The target was a DUF1330 domain-containing protein from the Burkholderia cepacia complex: MSFYFVATYNISDRTAYEPYPALVGPLLARHGGEVLVADYGAKTLEGTSREVCVVIRFASRETALSWYNDPDYAGPRGVRMQASSDGVALFAAAFARQA

The binder was a nanobody, which began as: QVQLVESGGGLVQAGGSLRLSCAASGFTFSSKVMRWYRQAPGKEREWVAAIISSGDSTYYADSVKGRFTISRDNAKNTVYLQMNSLKPEDTAVYYCNVLIYSREYGYSEYWGQGTQVTVSA

Backbone model:
């Protein structure tokens, strides 16, 4: 069952943020993460305005966790978190449709 | 037009060293993260190392940590990969790579043509 990383946030320090996309890509590939959405001009319909929307699909909860907890990701994760504000990052399970 | 040209590959015995270079043009080199990848025959291209625009932070795949060093010279628009303690499993075509953002296309990857590294037992 597919498992999803969903994040939305604002970039508060663009210079500090700049390396993050180039660093995270290889780590996602290592764990089979597929970027479905990486929108840097997202339109917020309700609530706090957030310009970045990321959705990444993993084959399972286990592979998603293996990525998020990869020791090599700790540095890049810190870069993203320190350079952003108003952020939410979460894992969500795929919706199973009834036949 | 973005160009990346790798050089410095060759044949070396296990335990030996090589230094790869990647000359870059067609973009603002000093503002971009530069990356090295490699591809062994029959295998997927895998990431090796990255260096941020200032050169202050470097990142490595586990398989090369402690043996490979990425560096850059922003005045020469060149990124380097110093490869020490080479092993036969390091045999691959090595590519440099840059990820460039544009409002029109989002992030696009650019690759060099690659340089062959062969490590004999």
């Amino acid at each position: 069952m597919s498992f999803y990383f969903v994040a939305t946030y604002n970039i508060s320090d663009r210079t500090a943020y700049e390396p993050y996309p180039a660093l995270v890509g290889p780590l996602l590939a290592r764990h089979g993460g597929e970027v479905l959405v990486a929108d840097y001009g997202a339109k917020t319909l309700e609530g706090t305005s957030r310009e970045v929307c990321v959705v990444i699909r993993f084959a399972s909860r286990e592979t998603a966790l293996s990525w998020y907890n990869d020791p090599d990701y700790a540095g890049p994760r810190g870069v993203r978190m320190q350079a952003s504000s108003d952020g939410v990052a979460l894992f969500a399970a795929a919706f199973a449709r009834q036949a | 037009q973005v160009q990346l040209v790798e050089s410095g590959g060759g044949l070396v015995q296990a335990g030996g060293s090589l230094r790869l270079s990647c000359a870059a043009s067609g973009f603002t080199f000093s503002s971009k993260v530069m990356r090295w990848y490699r591809q062994a025959p029959g295998k997927e291209r895998e990431w090796v190392a990255a260096i941020i625009s200032s050169g202050d932070s470097t990142y490595y795949a586990d398989s090369v940590k402690g043996r490979f060093t990425i560096s850059r010279d922003n005045a020469k628009n060149t990124v380097y990969l110093q490869m020490n303690s080479l092993k036969p499993e390091d045999t691959a075509v090595y590519y440099c790579n840059v990820l460039i953002y544009s409002r029109e296309y989002g992030y696009s990857e650019y690759w060099g043509q690659g340089t062959q590294v062969t490590v004999s037992a």

The site lay mostly on the target's helices, taking in Y17, E18, P19, P21, A22, L23, P26, L27, R30 and D72, with Y40 in a loop. Numbering runs sequentially along each chain rather than by an antibody scheme. All structures and effects came from comparing computer predictions, and none was measured. Each variant was made from, and compared with, the parent sequence, meaning the best design up to that point.

## Variant 1: A50→L

The binder's A50, in CDR2, only grazed the target's L23. With leucine there, predicted affinity was far lower, and the nanobody could not be placed reliably. Leucine's branched shape may have fitted this spot poorly.

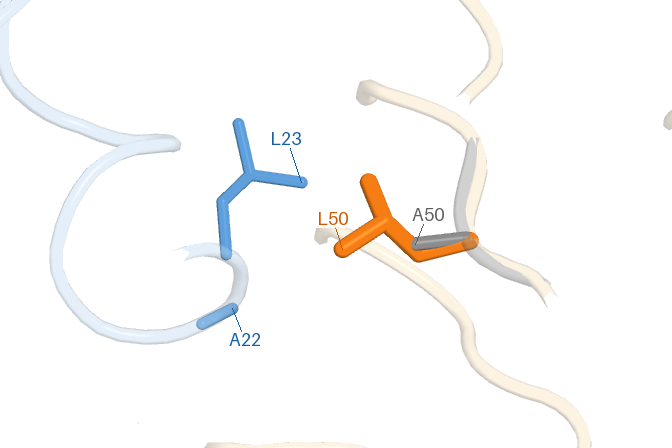
A50→L is overlaid on the parent's pose near target A22 and L23, with the old side chain gray, the new one orange and target residues blue. These views use one predicted model apiece and draw its polar contacts as dashes; the text counts only contacts that most of the models share.

## Variant 2: R35→N

R35, in the binder's CDR1, lay against target A22 and hydrogen-bonded to its backbone. Asparagine was predicted to destabilize the complex severely, leaving the binding mode uncertain. It can donate hydrogen bonds too, but probably lacked the reach.

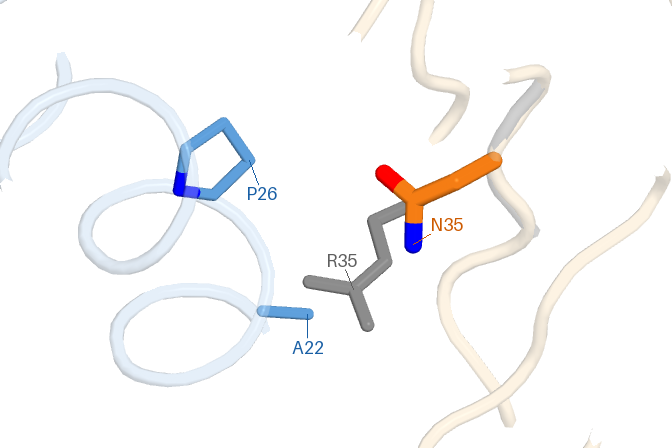
R35→N is overlaid on the parent's pose beside target A22 and P26.

## Variant 3: Y107→V

In CDR3, the binder's Y107 rested on target P21 and Y40. Valine was expected to hurt badly, and no dependable arrangement emerged. Aromatic rings sit well against proline and tyrosine, and a small branched group likely could not cover both.

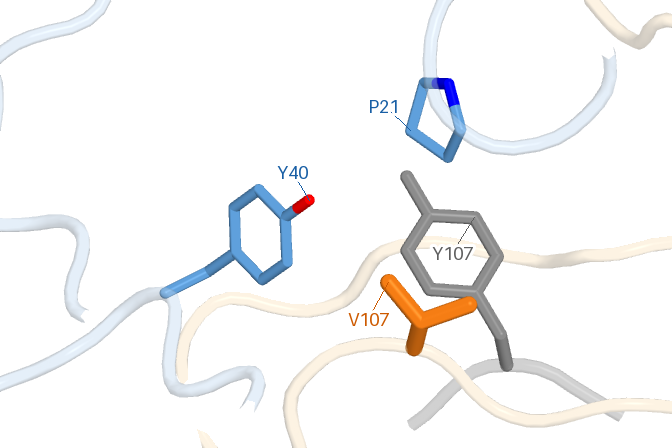
Y107→V is shown with target P21 and Y40.

## Variant 4: K32→E

The binder's K32, in CDR1, made only glancing contact with target E18. Reversing its charge was predicted to be very harmful, and the docking became unreliable. Even without close contact, an acid near E18 may have turned attraction into repulsion.

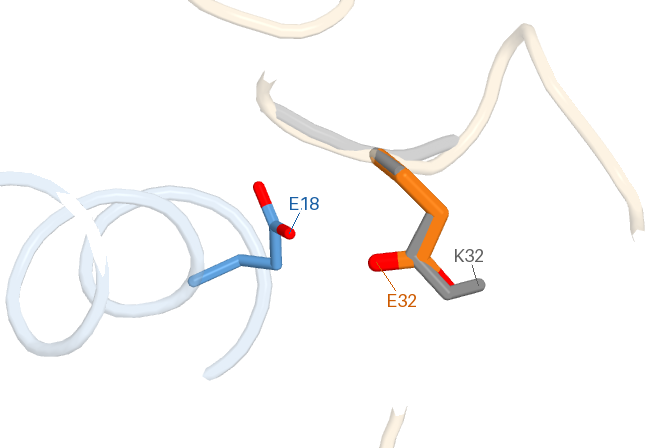
K32→E is overlaid on the parent's pose near target E18.

## Variant 5: L99→H

L99, in the binder's CDR3, nestled against target P21 and A22. The modelled interaction got much weaker with histidine, and its geometry was unresolved. A polar ring was presumably a poor partner for these small nonpolar side chains.

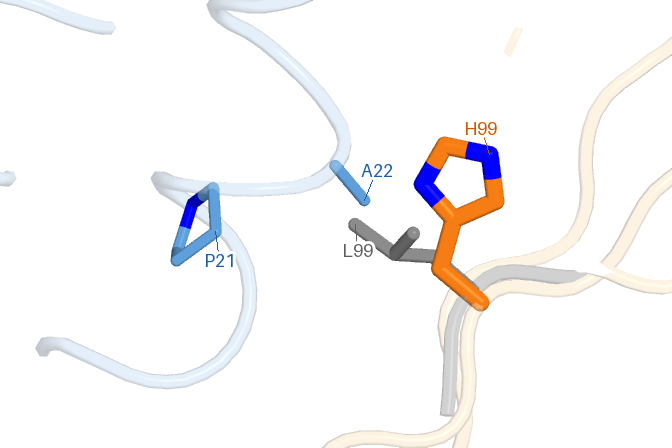
L99→H is overlaid on the parent's pose with target P21 and A22.

## Variant 6: R35→F

Phenylalanine replaced the binder arginine that gripped the backbone of target A22. Predicted affinity fell sharply, with no trustworthy placement. The ring offered bulk but no hydrogen-bond donor, suggesting that filling space was not enough.

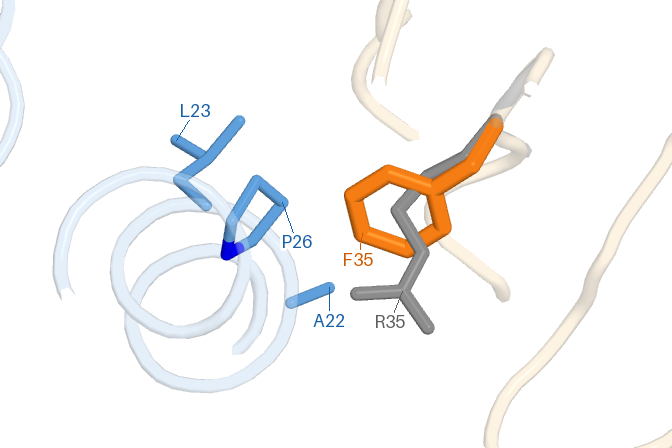
R35→F is overlaid on the parent's pose among target A22, L23 and P26.

## Variant 7: Y107→H

This swap put a smaller ring where the binder's tyrosine met target P21 and Y40. It was predicted to be strongly destabilizing, and the orientation was left in doubt. Histidine is aromatic, but was perhaps too short or too polar to span the pair.

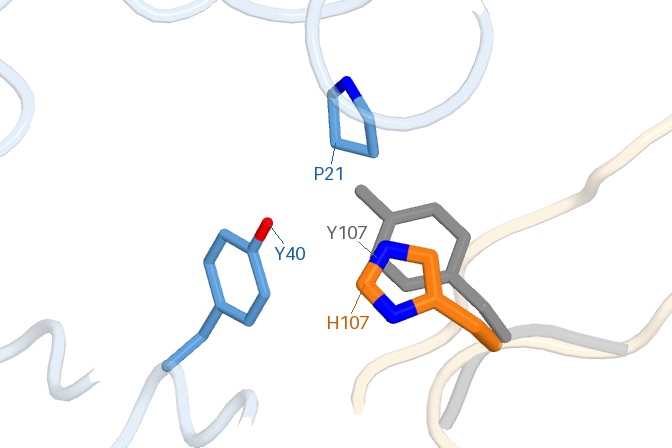
Y107→H appears beside target P21 and Y40.

## Variant 8: Y107→G

Glycine removed the binder's side chain from target P21 and Y40 altogether. The modelled interaction weakened drastically, and no convincing complex formed. Beyond losing the ring's surface, CDR3 may have become more flexible.

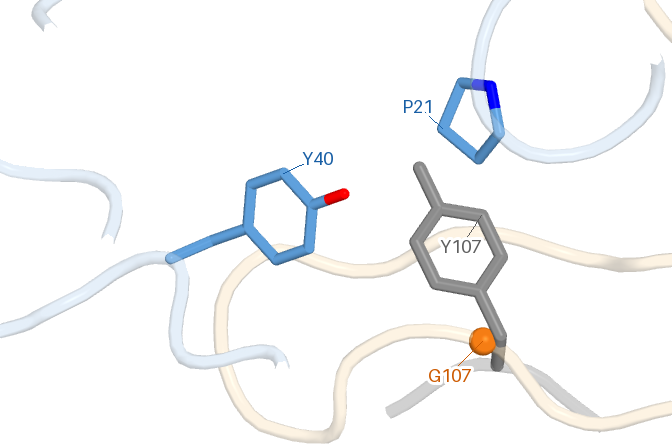
Y107→G is drawn with target P21 and Y40.

## Variant 9: L99→Y

Tyrosine took over from the binder leucine lying on target P21 and A22. This was expected to hurt greatly, and the nanobody's position was uncertain. Like histidine, it brought a rigid ring with a polar group to a spot that apparently suited a compact aliphatic chain.

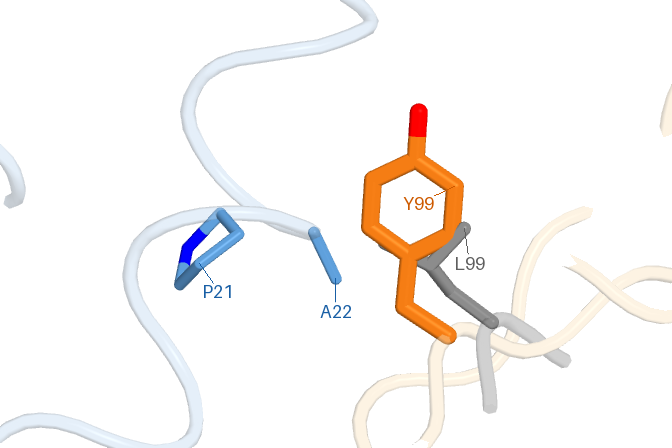
L99→Y is shown next to target P21 and A22.

## Variant 10: E109→D

The binder's E109, in CDR3, had no lasting contact with the target. Aspartate was predicted to be helpful, and this variant became the parent sequence. D109 had no lasting contact either, so the contacts did not explain the gain. The shorter acid may have subtly influenced the loop's shape.

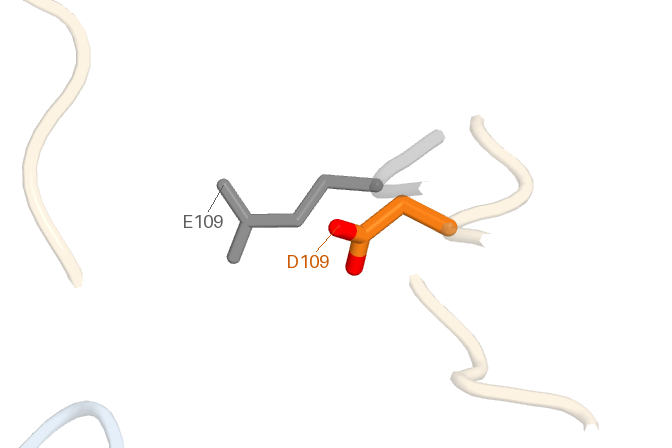
E109→D is shown with no target residue close enough to draw.

## Variant 11: Y107→N

In the new parent, binder Y107 still leaned on target P21 and Y40. Asparagine left predicted affinity far lower, without a credible docking. Together with valine, histidine and glycine, it pointed to a need for a large aromatic surface.

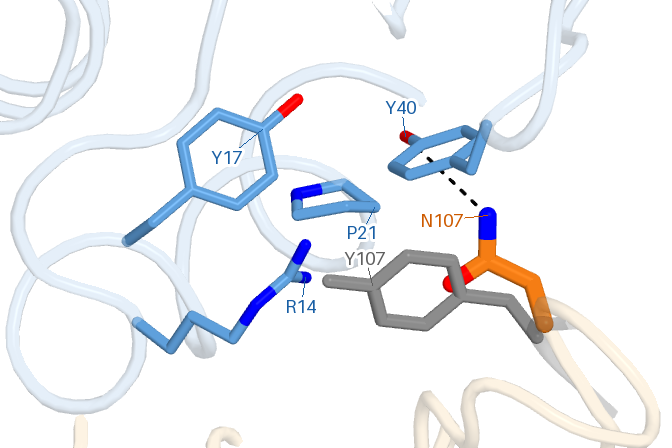
Y107→N is seen among target R14, Y17, P21 and Y40.

## Variant 12: Y101→H

The binder's Y101, also in CDR3, just brushed target Y40. Histidine was predicted to be very harmful, and it kept no consistent contact with the target. So light a touch hardly explained so large a loss, and the tyrosine may also have supported the loop.

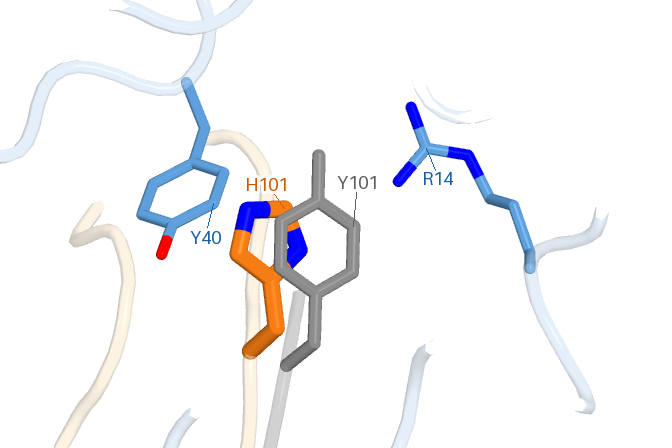
Y101→H is shown near target R14 and Y40.

## Variant 13: Y59→H

In CDR2, the binder's Y59 lay against target L23 and P76. Histidine was predicted to be harmless but no improvement, so the parent kept its tyrosine. H59 held on to L23 and lost P76, suggesting that the P76 contact was dispensable.

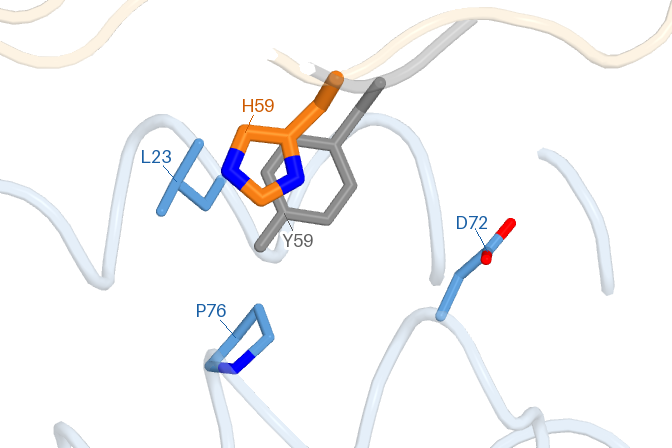
Y59→H is drawn with target L23, D72 and P76.

## Variant 14: I100→L

I100, in the binder's CDR3, did not regularly meet the target. With leucine, predicted affinity was higher, and the swap joined D109 in the parent sequence. L100 likewise made no regular contact, leaving the cause unclear. Moving the branch point away from the backbone might have eased the loop's conformation.

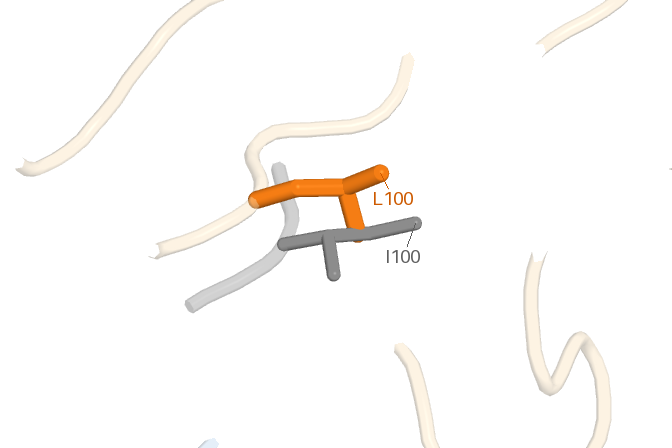
I100→L is shown with no target residue within drawing range.

## Variant 15: Y59→M

Methionine replaced the binder tyrosine that touched target L23 and P76. It was predicted to stabilize the complex and was carried forward. M59 gave up P76, kept L23 and reached target L27, which histidine had not done. Its flexible nonpolar chain probably suited the two leucines. The gain came even though binder K65 now sat near the target's similarly charged R30.

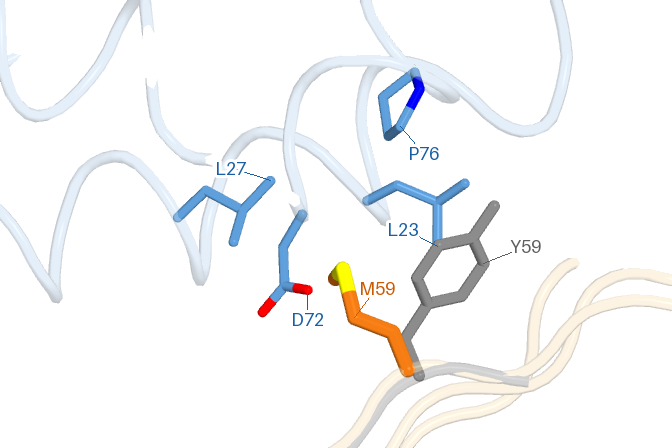
Y59→M appears with target L23, L27, D72 and P76.

## Variant 16: R35→T

The binder's R35 still touched target A22 and bonded to its backbone. With threonine, the modelled interaction got far weaker. T35 made no persistent contact with the target, its hydroxyl presumably held too far back to stand in for arginine's tip.

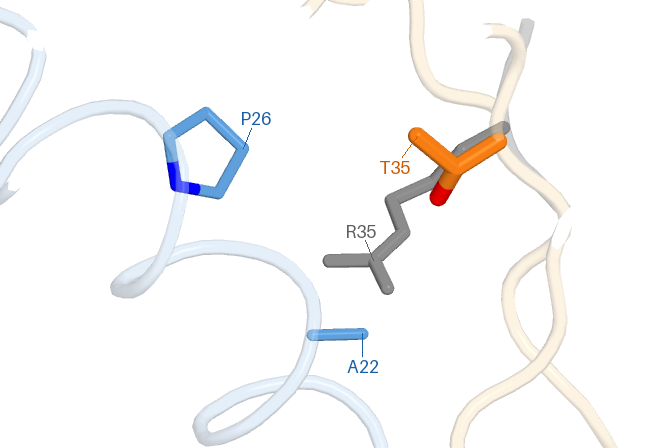
R35→T is shown beside target A22 and P26.

## Variant 17: V33→K

V33, in the binder's CDR1, sat against target P19 and A22, while its backbone hydrogen-bonded to target E18. Lysine was predicted to destabilize the complex greatly, and no reliable fit was found. Despite the acidic E18 nearby, a long charged chain likely crowded this close, nonpolar contact.

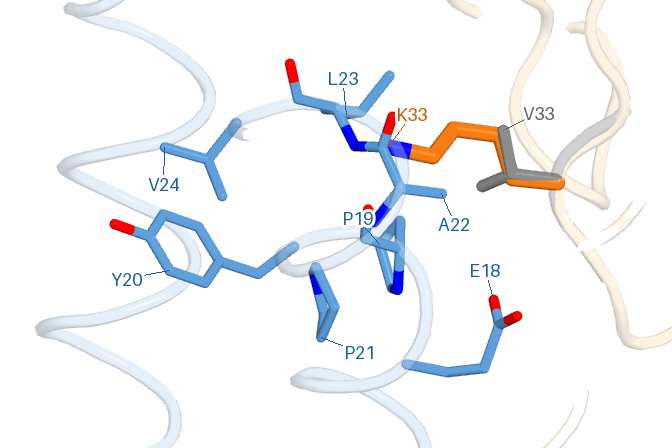
V33→K is overlaid on the parent's pose along the target stretch from E18 to V24.

## Variant 18: A50→W

Tryptophan replaced the binder alanine that skimmed target L23. Predicted affinity was lower. W50 did press against L23, as did binder V33, and binder Y107 gained a hydrogen bond to the target's E18 backbone. But binder M59 left L23 for target D72, and binder D62 moved away from that like charge.

The ring seemed to have rearranged the interface at M59's expense. Since the smaller leucine had cost more, albeit in an earlier parent, size alone did not explain this position.

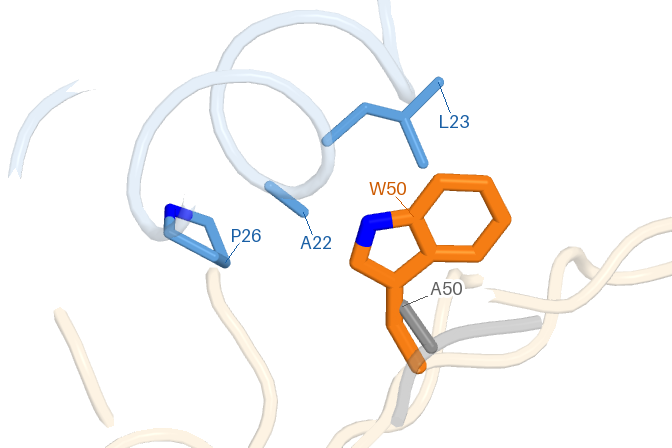
A50→W is drawn with target A22, L23 and P26.

## Variant 19: R35→G

Glycine stripped away the binder side chain that reached target A22 and its backbone. The swap was expected to hurt severely, and the binding mode was undefined. As with asparagine, phenylalanine and threonine, the likely cause was the loss of a long hydrogen-bond donor.

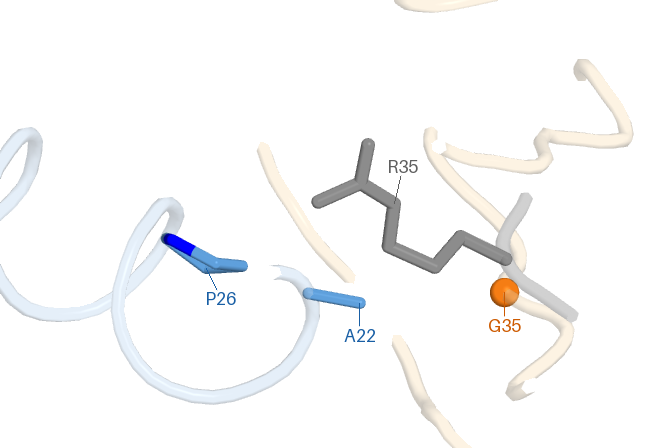
R35→G is shown near target A22 and P26.

## What this target wants

The best design carried E109→D + I100→L + Y59→M. Its predicted affinity was far higher than the starting nanobody's, and its interface was modelled with confidence. Its sequence was: QVQLVESGGGLVQAGGSLRLSCAASGFTFSSKVMRWYRQAPGKEREWVAAIISSGDSTMYADSVKGRFTISRDNAKNTVYLQMNSLKPEDTAVYYCNVLLYSREYGYSDYWGQGTQVTVSA

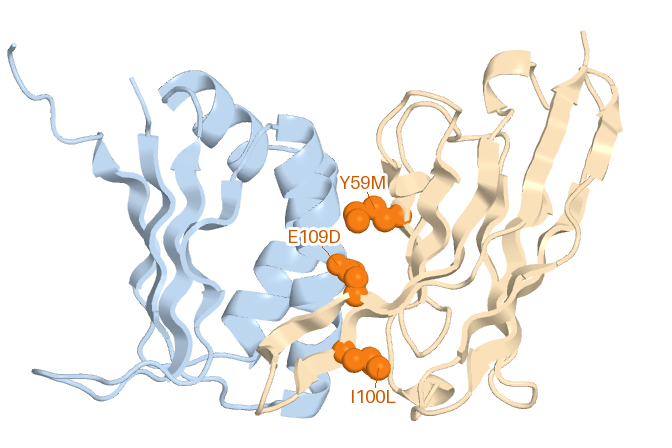
The final complex shows the target in pale blue, the binder in pale orange and the changed side chains as orange spheres.

The predictions favored a close, largely nonpolar fit along the target's helix from P19 to L27. On the binder, that meant a compact V33 against P19 and A22, an aliphatic L99 against P21 and A22, and a flexible M59 across L23 and L27. They also favored arginine at binder position 35 to reach the A22 backbone, and tyrosines at 101 and 107 to meet target Y40, with Y107 covering P21 as well.

In the final model, binder W47 met target P26, binder I52 met target L23, and binder K65 formed a salt bridge with target D72, though none of the three was varied. Away from direct contact, the conservative CDR3 swaps to L100 and D109 were each predicted to help.

The predictions argued against replacing the binder's R35, shrinking its Y101 or Y107, putting a polar ring at 99, or placing lysine at 33 or glutamate at 32. At binder position 50, they preferred alanine to either larger side chain tried.